# Nanobody replacements against an ArsR family regulator

The target is an ArsR family DNA-binding transcriptional regulator from the PVC group.

Target sequence: MKADIAMIDTPKCLNTSKVARLKKGLEADAFVDIAKIYKALSHPSRLQVLYLLGLEPCCVCDLSHVMGIPVPTASQYLRILRKAGLVEFEKDGKFIIYSLTLTARSLGDLGKVNGI

Starting nanobody, numbered sequentially along the chain: QVQLQESGGGLVQAGGSLRLSCAASGSISIIIAMGWYRQAPGKEREFVAGIYEGDYTYYADSVKGRFTISRDNAKNTVYLQMNSLKPEDTAVYYCAVDLAGDYDDDSDDPDGDLYWGQGTQVTVSS

This is the structural model for those sequences.
């Protein structure tokens, strides 16, 4: 019976056991961490940084010259990616060499980094 | 906790020179980069100069050729030699340091993860 389409759209008492089950799924804190990763990925130039680091480790100067961007800009991108847990570094003498974390490499298998 | 102590600001005549210093102390992890920013009244904070790995230096166009950044790694200190100063250089100068470590910044501000000094006033009279 389709007589009451407006009543079908009207908010009514919800299935309380379904609501209770679904609320328990929202108690996990993983959504904040996942959202931070997606936020860091939602920038074309930061994706280029991840792509390049997937090919080989780089210092900030390498990234600046390859991408044609100022060193402070490359440094900022790297800082954002480090905060998101996607990039790590090690010292090699006076230099800092950046590479992808295991988390970032795992994301590449989901299609974006590999397809480039 | 990391503390940044700037010094060397002051009043100087146009064409003069000043040297700023910024010493980092406290629980210092690996220093990724050190630099200087400035903020004139009513303006946004702007990048002035930075020193990166391999002692690579980078300058804003407005100060290139007049300012020189350097550092002393043994003292965790960065310097800014400012020559041929102009009234347009009048600002509060802030030291900024990018340290390895945990970040606790949820804002969209990309500079929110830098450690900042309290600032030192530079005033250039005509």
């Amino acid at each position: 019976m389709k007589a009451d389409i407006a009543m079908i759209d009207t908010p009514k008492c919800l299935n309380t056991s379904k609501v209770a089950r679904l609320k328990k799924g929202l108690e996990a804190d993983a959504f904040v961490d996942i959202a931070k990763i997606y936020k860091a990925l939602s920038h074309p130039s930061r994706l280029q940084v991840l792509y390049l680091l997937g090919l080989e480790p780089c210092c900030v100067c390498d990234l600046s010259h390859v991408m044609g961007i100022p060193v402070p800009t490359a440094s900022q991108y790297l800082r954002i990616l480090r905060k998101a847990g996607l990039v790590e570094f090690e010292k090699d003498g006076k230099f800092i060499i950046y590479s992808l974390t295991l988390t970032a490499r795992s994301l590449g298998d989901l299609g974006k980094v590999n397809g480039i | 906790q990391v503390q940044l102590q700037e010094s060397g600001g002051g009043l100087v005549q146009a064409g003069g020179s000043l040297r700023l210093s910024c010493a980092a102390s406290g629980s210092i992890s690996i220093i990724i980069a050190m630099g200087w920013y400035r903020q004139a009244p009513g303006k946004e904070r702007e990048f002035v100069a930075g020193i990166y790995e391999g002692d690579y230096t980078y300058y804003a166009d407005s100060v290139k050729g007049r300012f020189t950044i350097s550092r002393d790694n043994a003292k965790n200190t960065v310097y800014l030699q400012m020559n041929s100063l102009k009234p347009e250089d009048t600002a509060v100068y802030y030291c900024a340091v990018d340290l390895a470590g945990d970040y606790d910044d949820d804002s969209d501000d990309p500079d929110g993860d830098l450690y900042w000094g309290q600032g030192t006033q530079v005033t250039v009279s005509s």

All structures and binding effects here are a prediction model's best guesses, not measurements.

## Round 1: Y56->L + Y103->F

Binder Y56 in CDR2 rests against target C61 and V71. In CDR3, Y103 lies against target R79 and K83 and hydrogen-bonds to R82. With both replacements, the nanobody is likely a better binder than the start, and it becomes the reference for later comparisons.

L56 keeps the V71 contact, F103 only grazes R82, and binder D105 loses a backbone hydrogen bond to K83. These sparser contacts don't explain the gain, and neither replacement can take sole credit.

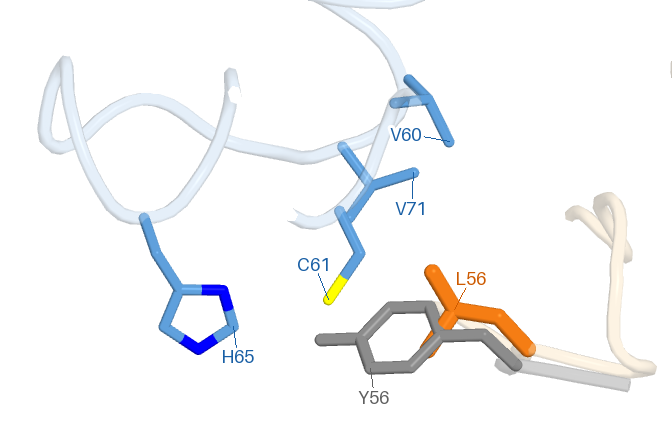
Y56->L near target V60, C61, H65 and V71, with the old side chain gray, the new one orange and target residues blue. Only one of the repeated predictions is pictured each time, with dashes for its possible hydrogen bonds; a bond that most other predictions lack is treated as absent in the text.

## Round 2: E53->F

E53 in CDR2 hydrogen-bonds to the backbone of target V60 and contacts V60, F95 and I96. Relative to the reference, E53->F lowers predicted affinity and is dropped.

The ring touches target K91, K94, F95 and I96 but leaves V60, while binder I32 loses target R82. Aromatic contact seems a poor trade for a backbone hydrogen bond here.

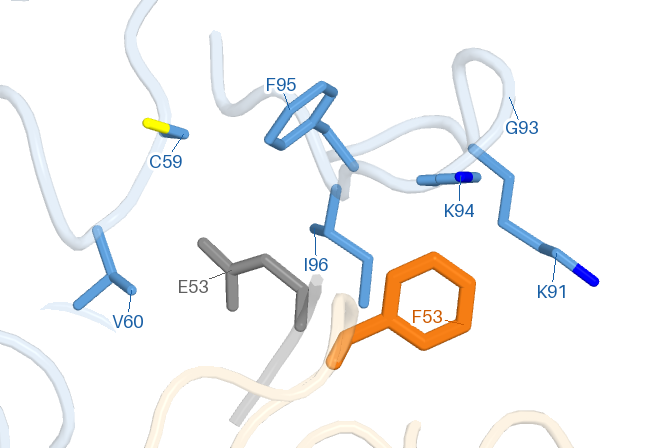
E53->F among target V60, K91, K94, F95 and I96.

## Round 3: Y58->F + D105->G

Y58 in CDR2 covers target P70, V71 and P72, and D105 in CDR3 currently forms a salt bridge with target K83. The new form is predicted to perform on a par with the reference, which stays.

F58 retains both prolines but loses V71, and G105 makes a backbone hydrogen bond to K83. Neither the hydroxyl nor that salt bridge looks essential.

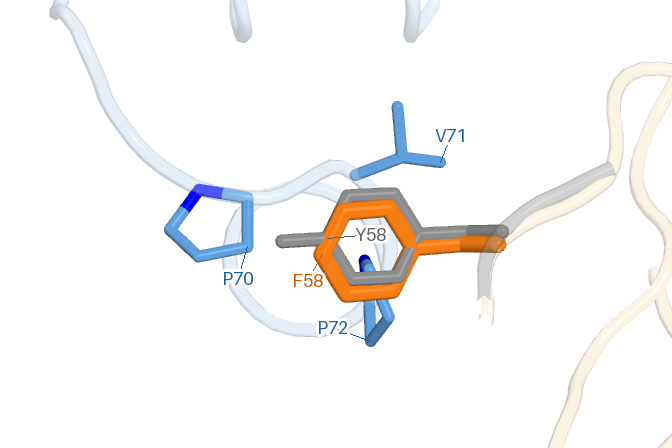
Y58->F beside target P70, V71 and P72.

## Round 4: L99->S

L99 in CDR3 only brushes target R82. Carrying L99->S, the binder is expected to be about as strong as the reference, so leucine stays.

Serine is just as marginal a neighbor of R82, probably why a smaller, polar side chain matters so little.

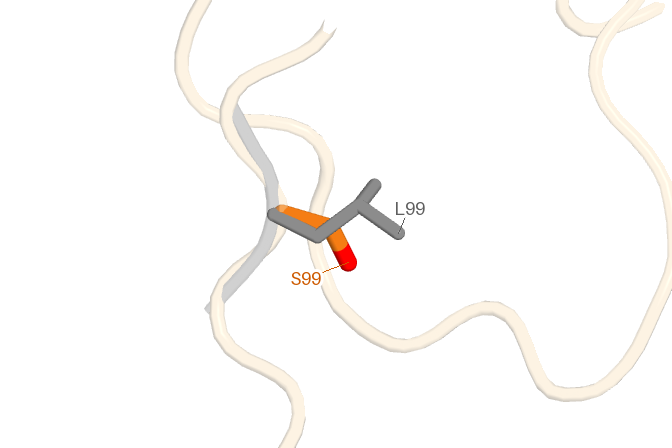
L99->S, with no target residue close enough to draw.

## Round 5: D111->P + L114->T

In CDR3, D111 hydrogen-bonds to target Q76 and L114 leans on target R79. Predicted binding worsens sharply with this pair, and it is discarded.

No reliable bound arrangement emerges, so there are no new contacts to read. Proline may restrict the loop's shape, or threonine may cover the arginine's hydrocarbon stem less well than leucine.

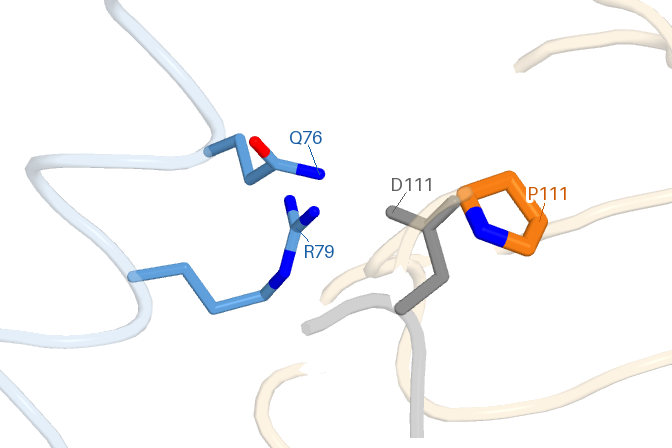
D111->P laid onto the earlier design's pose, near target Q76 and R79.

## Round 6: D98->E + D111->Q

D98 in CDR3 forms salt bridges with target R79 and R82, while binder D111 hydrogen-bonds to target Q76. These replacements give a poorer predicted binder than the reference and are not kept.

E98 preserves both bridges, but Q111 has no lasting contact and binder I32 loses R82. New contacts from binder S107 to target K83, and from binder P110 to target R79 and I80, don't compensate. The longer acid may shift the fit, though Q111 could also be responsible.

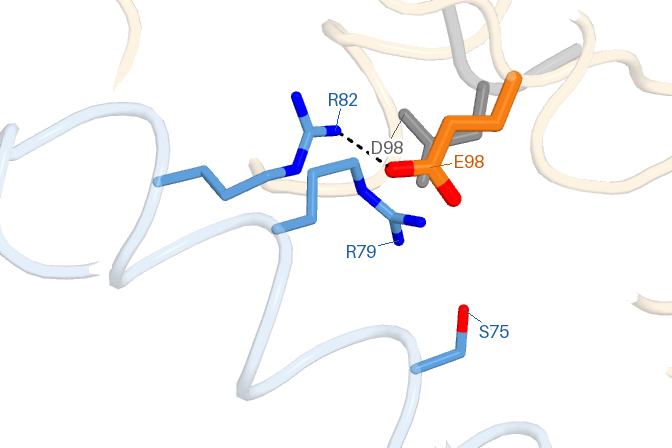
D98->E beside target S75, R79 and R82.

## Round 7: Y58->W + D113->G

Binder Y58 sits on target P70, V71 and P72. D113 in CDR3 touches target R79 and forms a salt bridge with K83. Together the replacements raise predicted affinity above the reference, and both are carried forward.

W58 contacts the same residues, while G113 hardly reaches R79 or K83. The larger ring plausibly covers the nonpolar patch better, and glycine may relax the loop, but their contributions aren't separated.

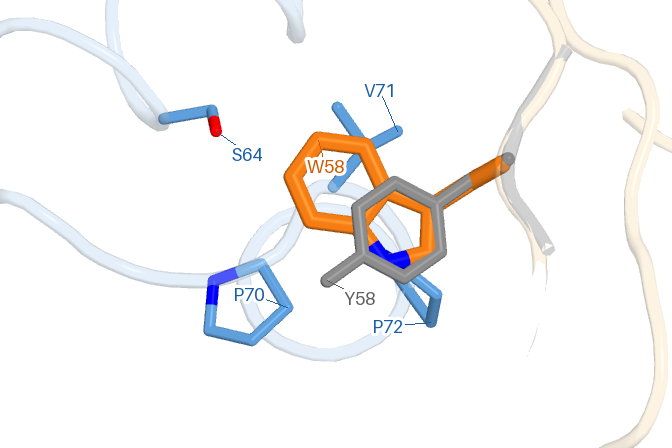
Y58->W near target S64, P70, V71 and P72.

## Round 8: F103->Y + D111->N

Binder F103 now lies against target R82 and K83. Binder D111 hydrogen-bonds to target Q76 and pairs with R79. This form performs about like the reference in the predictions and is not adopted.

Y103 hydrogen-bonds to R82 and keeps K83. N111 only skims R79, but binder P110 gains a backbone hydrogen bond to it. The charge at 111 appears dispensable.

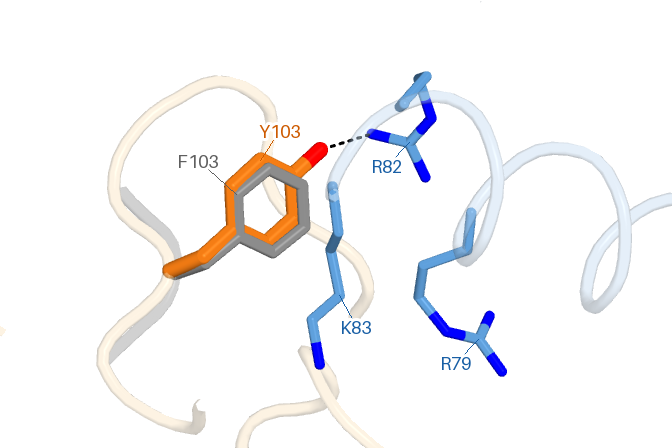
F103->Y beside target R79, R82 and K83.

## Round 9: D98->V

Binder D98 bridges target R79 and R82. With D98->V alone, the nanobody is predicted to bind far more weakly than the reference, so aspartate stays.

The variant cannot be placed on the target with confidence. Valine has no charge to offer the two helix arginines, which suggests that their salt bridges anchor the interface.

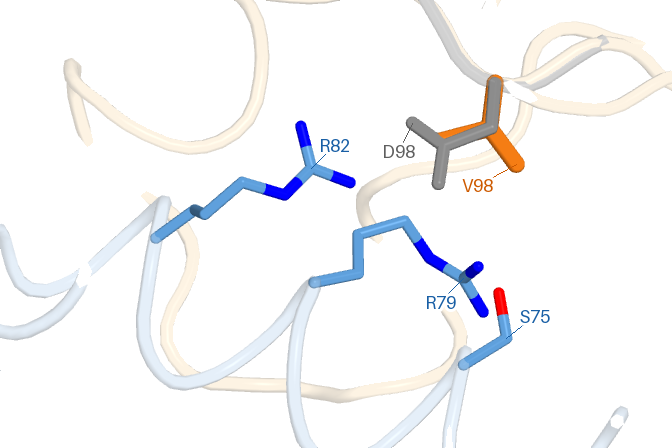
D98->V laid onto the earlier design's pose, near target S75, R79 and R82.

## Round 10: I31->P + S107->Q

I31 in CDR1 scarcely contacts target I96, and S107 in CDR3 just grazes target K83. Predicted binding holds, and the reference is unchanged.

Neither new residue makes a steady contact, as fits peripheral positions. Binder D111 trades its target Q76 hydrogen bond and R79 salt bridge for a backbone hydrogen bond to R79, at no apparent cost.

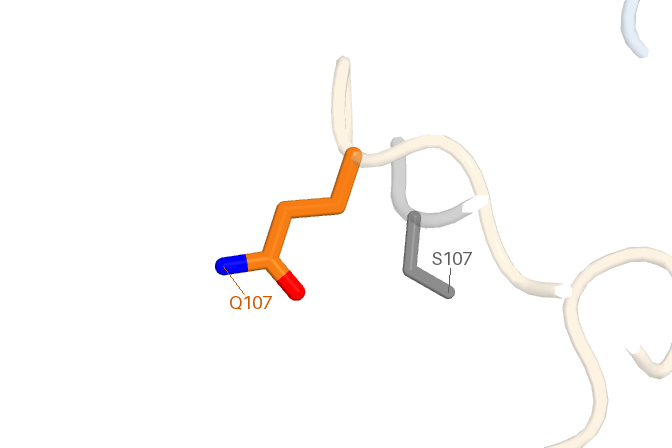
S107->Q, with no target residue near enough to show.

## Round 11: E53->W + A100->I

Binder E53 engages the target's V60 backbone, F95 and I96, while A100 in CDR3 touches target F89. The pair makes a much poorer predicted binder than the reference and is dropped.

W53 leaves V60, contacts target K91, F95 and I96, and hydrogen-bonds to the G93 backbone. I100 still meets F89. Elsewhere, binder Y52 loses target P72, and binder D111 its bridge to target R79. Extra bulk at either replaced position may push the nanobody out of register.

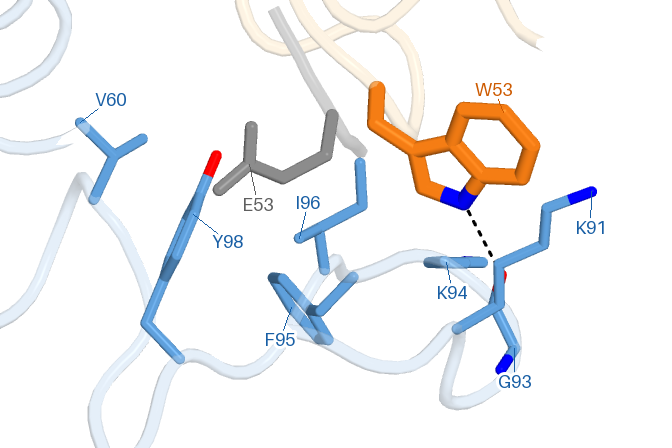
E53->W among target V60, K91, G93, F95 and I96.

## Round 12: D98->Q + D111->Y

Binder D98 pairs with target R79 and R82, and binder D111 with target Q76 and R79. Measured against the reference's prediction, these replacements greatly lower computed affinity, and neither is kept.

Q98 touches R79 and hydrogen-bonds to target S75 but forms no salt bridges, while Y111 finds no stable partner. New links from binder A100 and D105 to target R82 and K83, respectively, don't rescue it. Given round 9, the lost charge at 98 is the likelier cause.

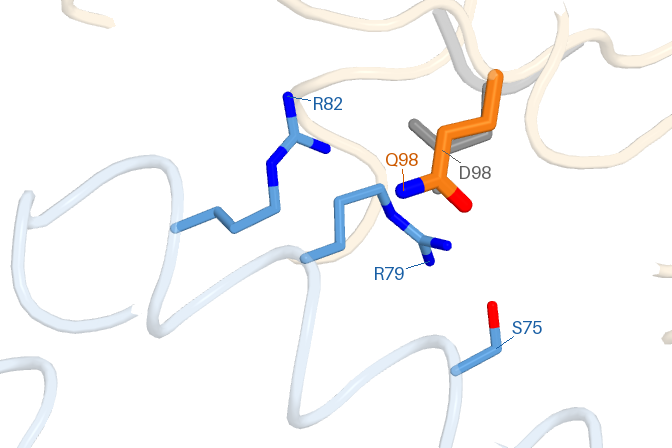
D98->Q beside target S75, R79 and R82.

## Round 13: F103->Y + G113->Y

Binder F103 contacts target R82 and K83, whereas binder G113 hardly meets target R79 and K83. The double tyrosine form is predicted to match the reference, which stands.

Y103 keeps K83, Y113 lies across target R79, I80 and K83, and binder L99 adds a backbone hydrogen bond to K83. More contact with this helix brings no evident benefit.

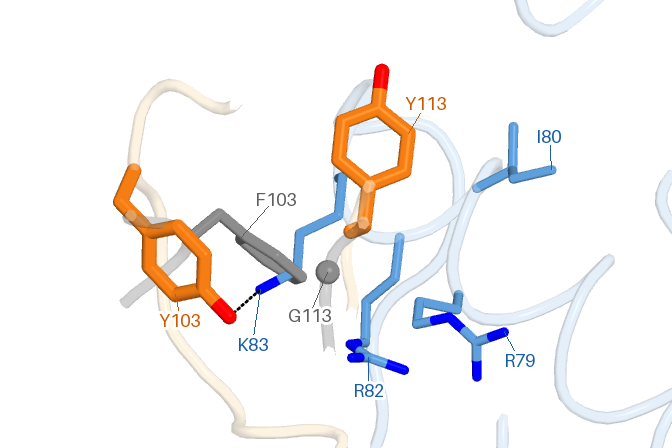
G113->Y + F103->Y near target R79, I80, R82 and K83.

## Round 14: F103->Y

Binder F103, resting on target R82 and K83, is now replaced alone. Carrying tyrosine, the binder is expected to be about as strong as the reference, so phenylalanine stays.

Y103 hydrogen-bonds to R82 and still contacts K83. Either ring seems to serve, hinting that Y56->L drives the round 1 gain, although the surrounding sequence differs.

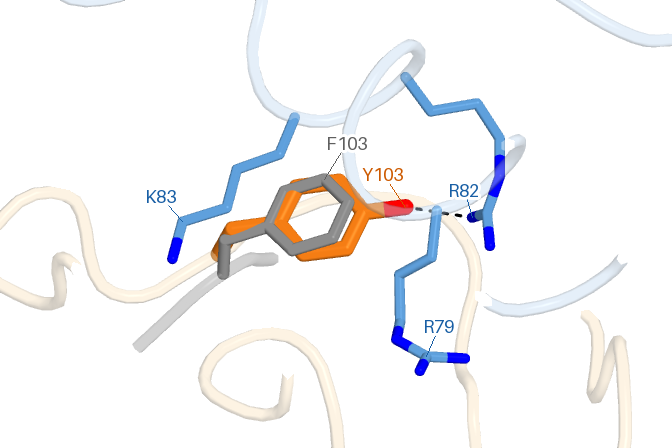
F103->Y next to target R79, R82 and K83.

## Round 15: E53->D

Binder E53 hydrogen-bonds to the target's V60 backbone and lies against V60, F95 and I96. With E53->D, predicted binding improves, and this becomes the reference.

D53 keeps F95 and I96 and hydrogen-bonds to the I96 backbone instead. The shorter acid probably fits this strand more neatly, with less flexibility to lose, consistent with the setbacks from bulky rings. The gain comes despite binder D111 losing its bridge to target R79.

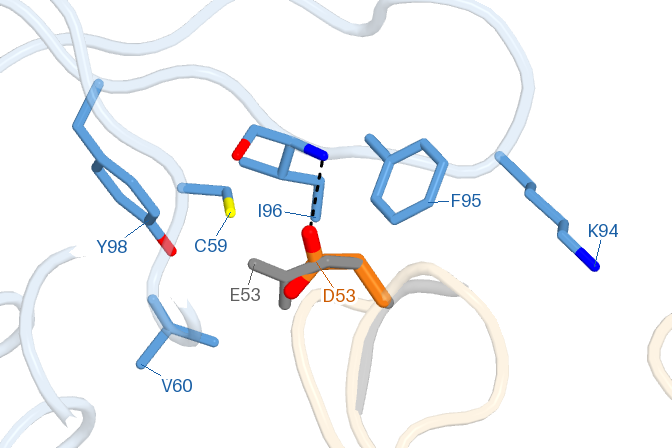
E53->D among target V60, K94, F95 and I96.

## Round 16: I31->M + Y52->F

Binder I31 lightly touches target I96, and Y52 in CDR2 sits against target V71, P72 and S75. The result is a poorer predicted binder than the reference and is set aside.

F52 keeps those partners and M31 has no steady one, but binder I30 loses target F89 and binder L56 loses target C61. Either replacement may subtly shift the loops.

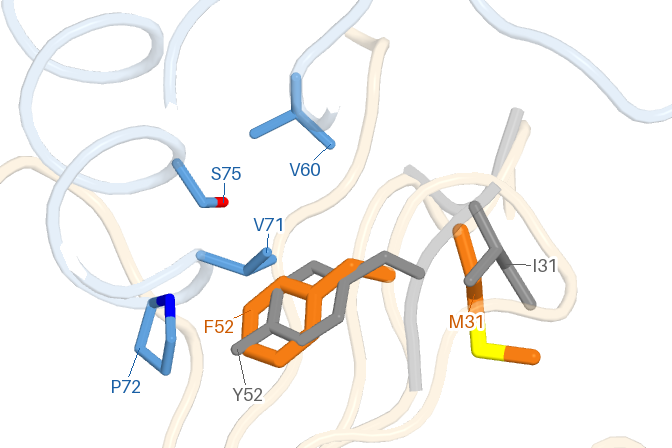
Y52->F + I31->M with target V60, V71, P72 and S75.

## What the predictions favor

The best design comes from round 15 and carries E53->D + Y56->L + Y58->W + Y103->F + D113->G. It is predicted to bind far better than the start, with a confidently modelled interface.

Final sequence: QVQLQESGGGLVQAGGSLRLSCAASGSISIIIAMGWYRQAPGKEREFVAGIYDGDLTWYADSVKGRFTISRDNAKNTVYLQMNSLKPEDTAVYYCAVDLAGDFDDDSDDPDGGLYWGQGTQVTVSS

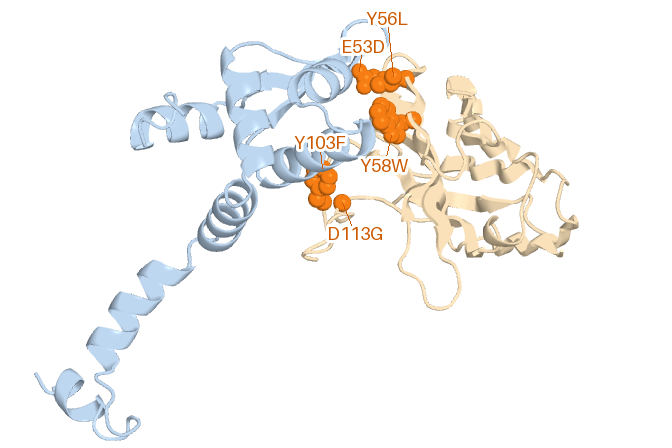
The final complex, with the target pale blue, the binder pale orange and side chains that differ from the start as orange spheres.

The predictions most clearly favor an acid at binder position 98, facing target R79 and R82, with aspartate the safest choice. They also favor a short acid at binder 53, where it reaches the target's I96 backbone.

The target's nonpolar patch of C61, P70, V71 and P72 suits hydrophobic and aromatic partners. The best design supplies F47, Y52, L56 and W58, though none is tested alone. Binder I30, I32 and A100 cover target F89, and either phenylalanine or tyrosine works at 103. Binder D55 and D108 pair with target K94 and K39, respectively, but their importance is untested.

Avoid neutral residues at binder 98 and large aromatics at 53, and be wary of D111->P + L114->T and I31->M + Y52->F. Binder positions 99, 105, 107 and 113 look forgiving, and extra contacts alone are no guarantee of stronger predicted binding.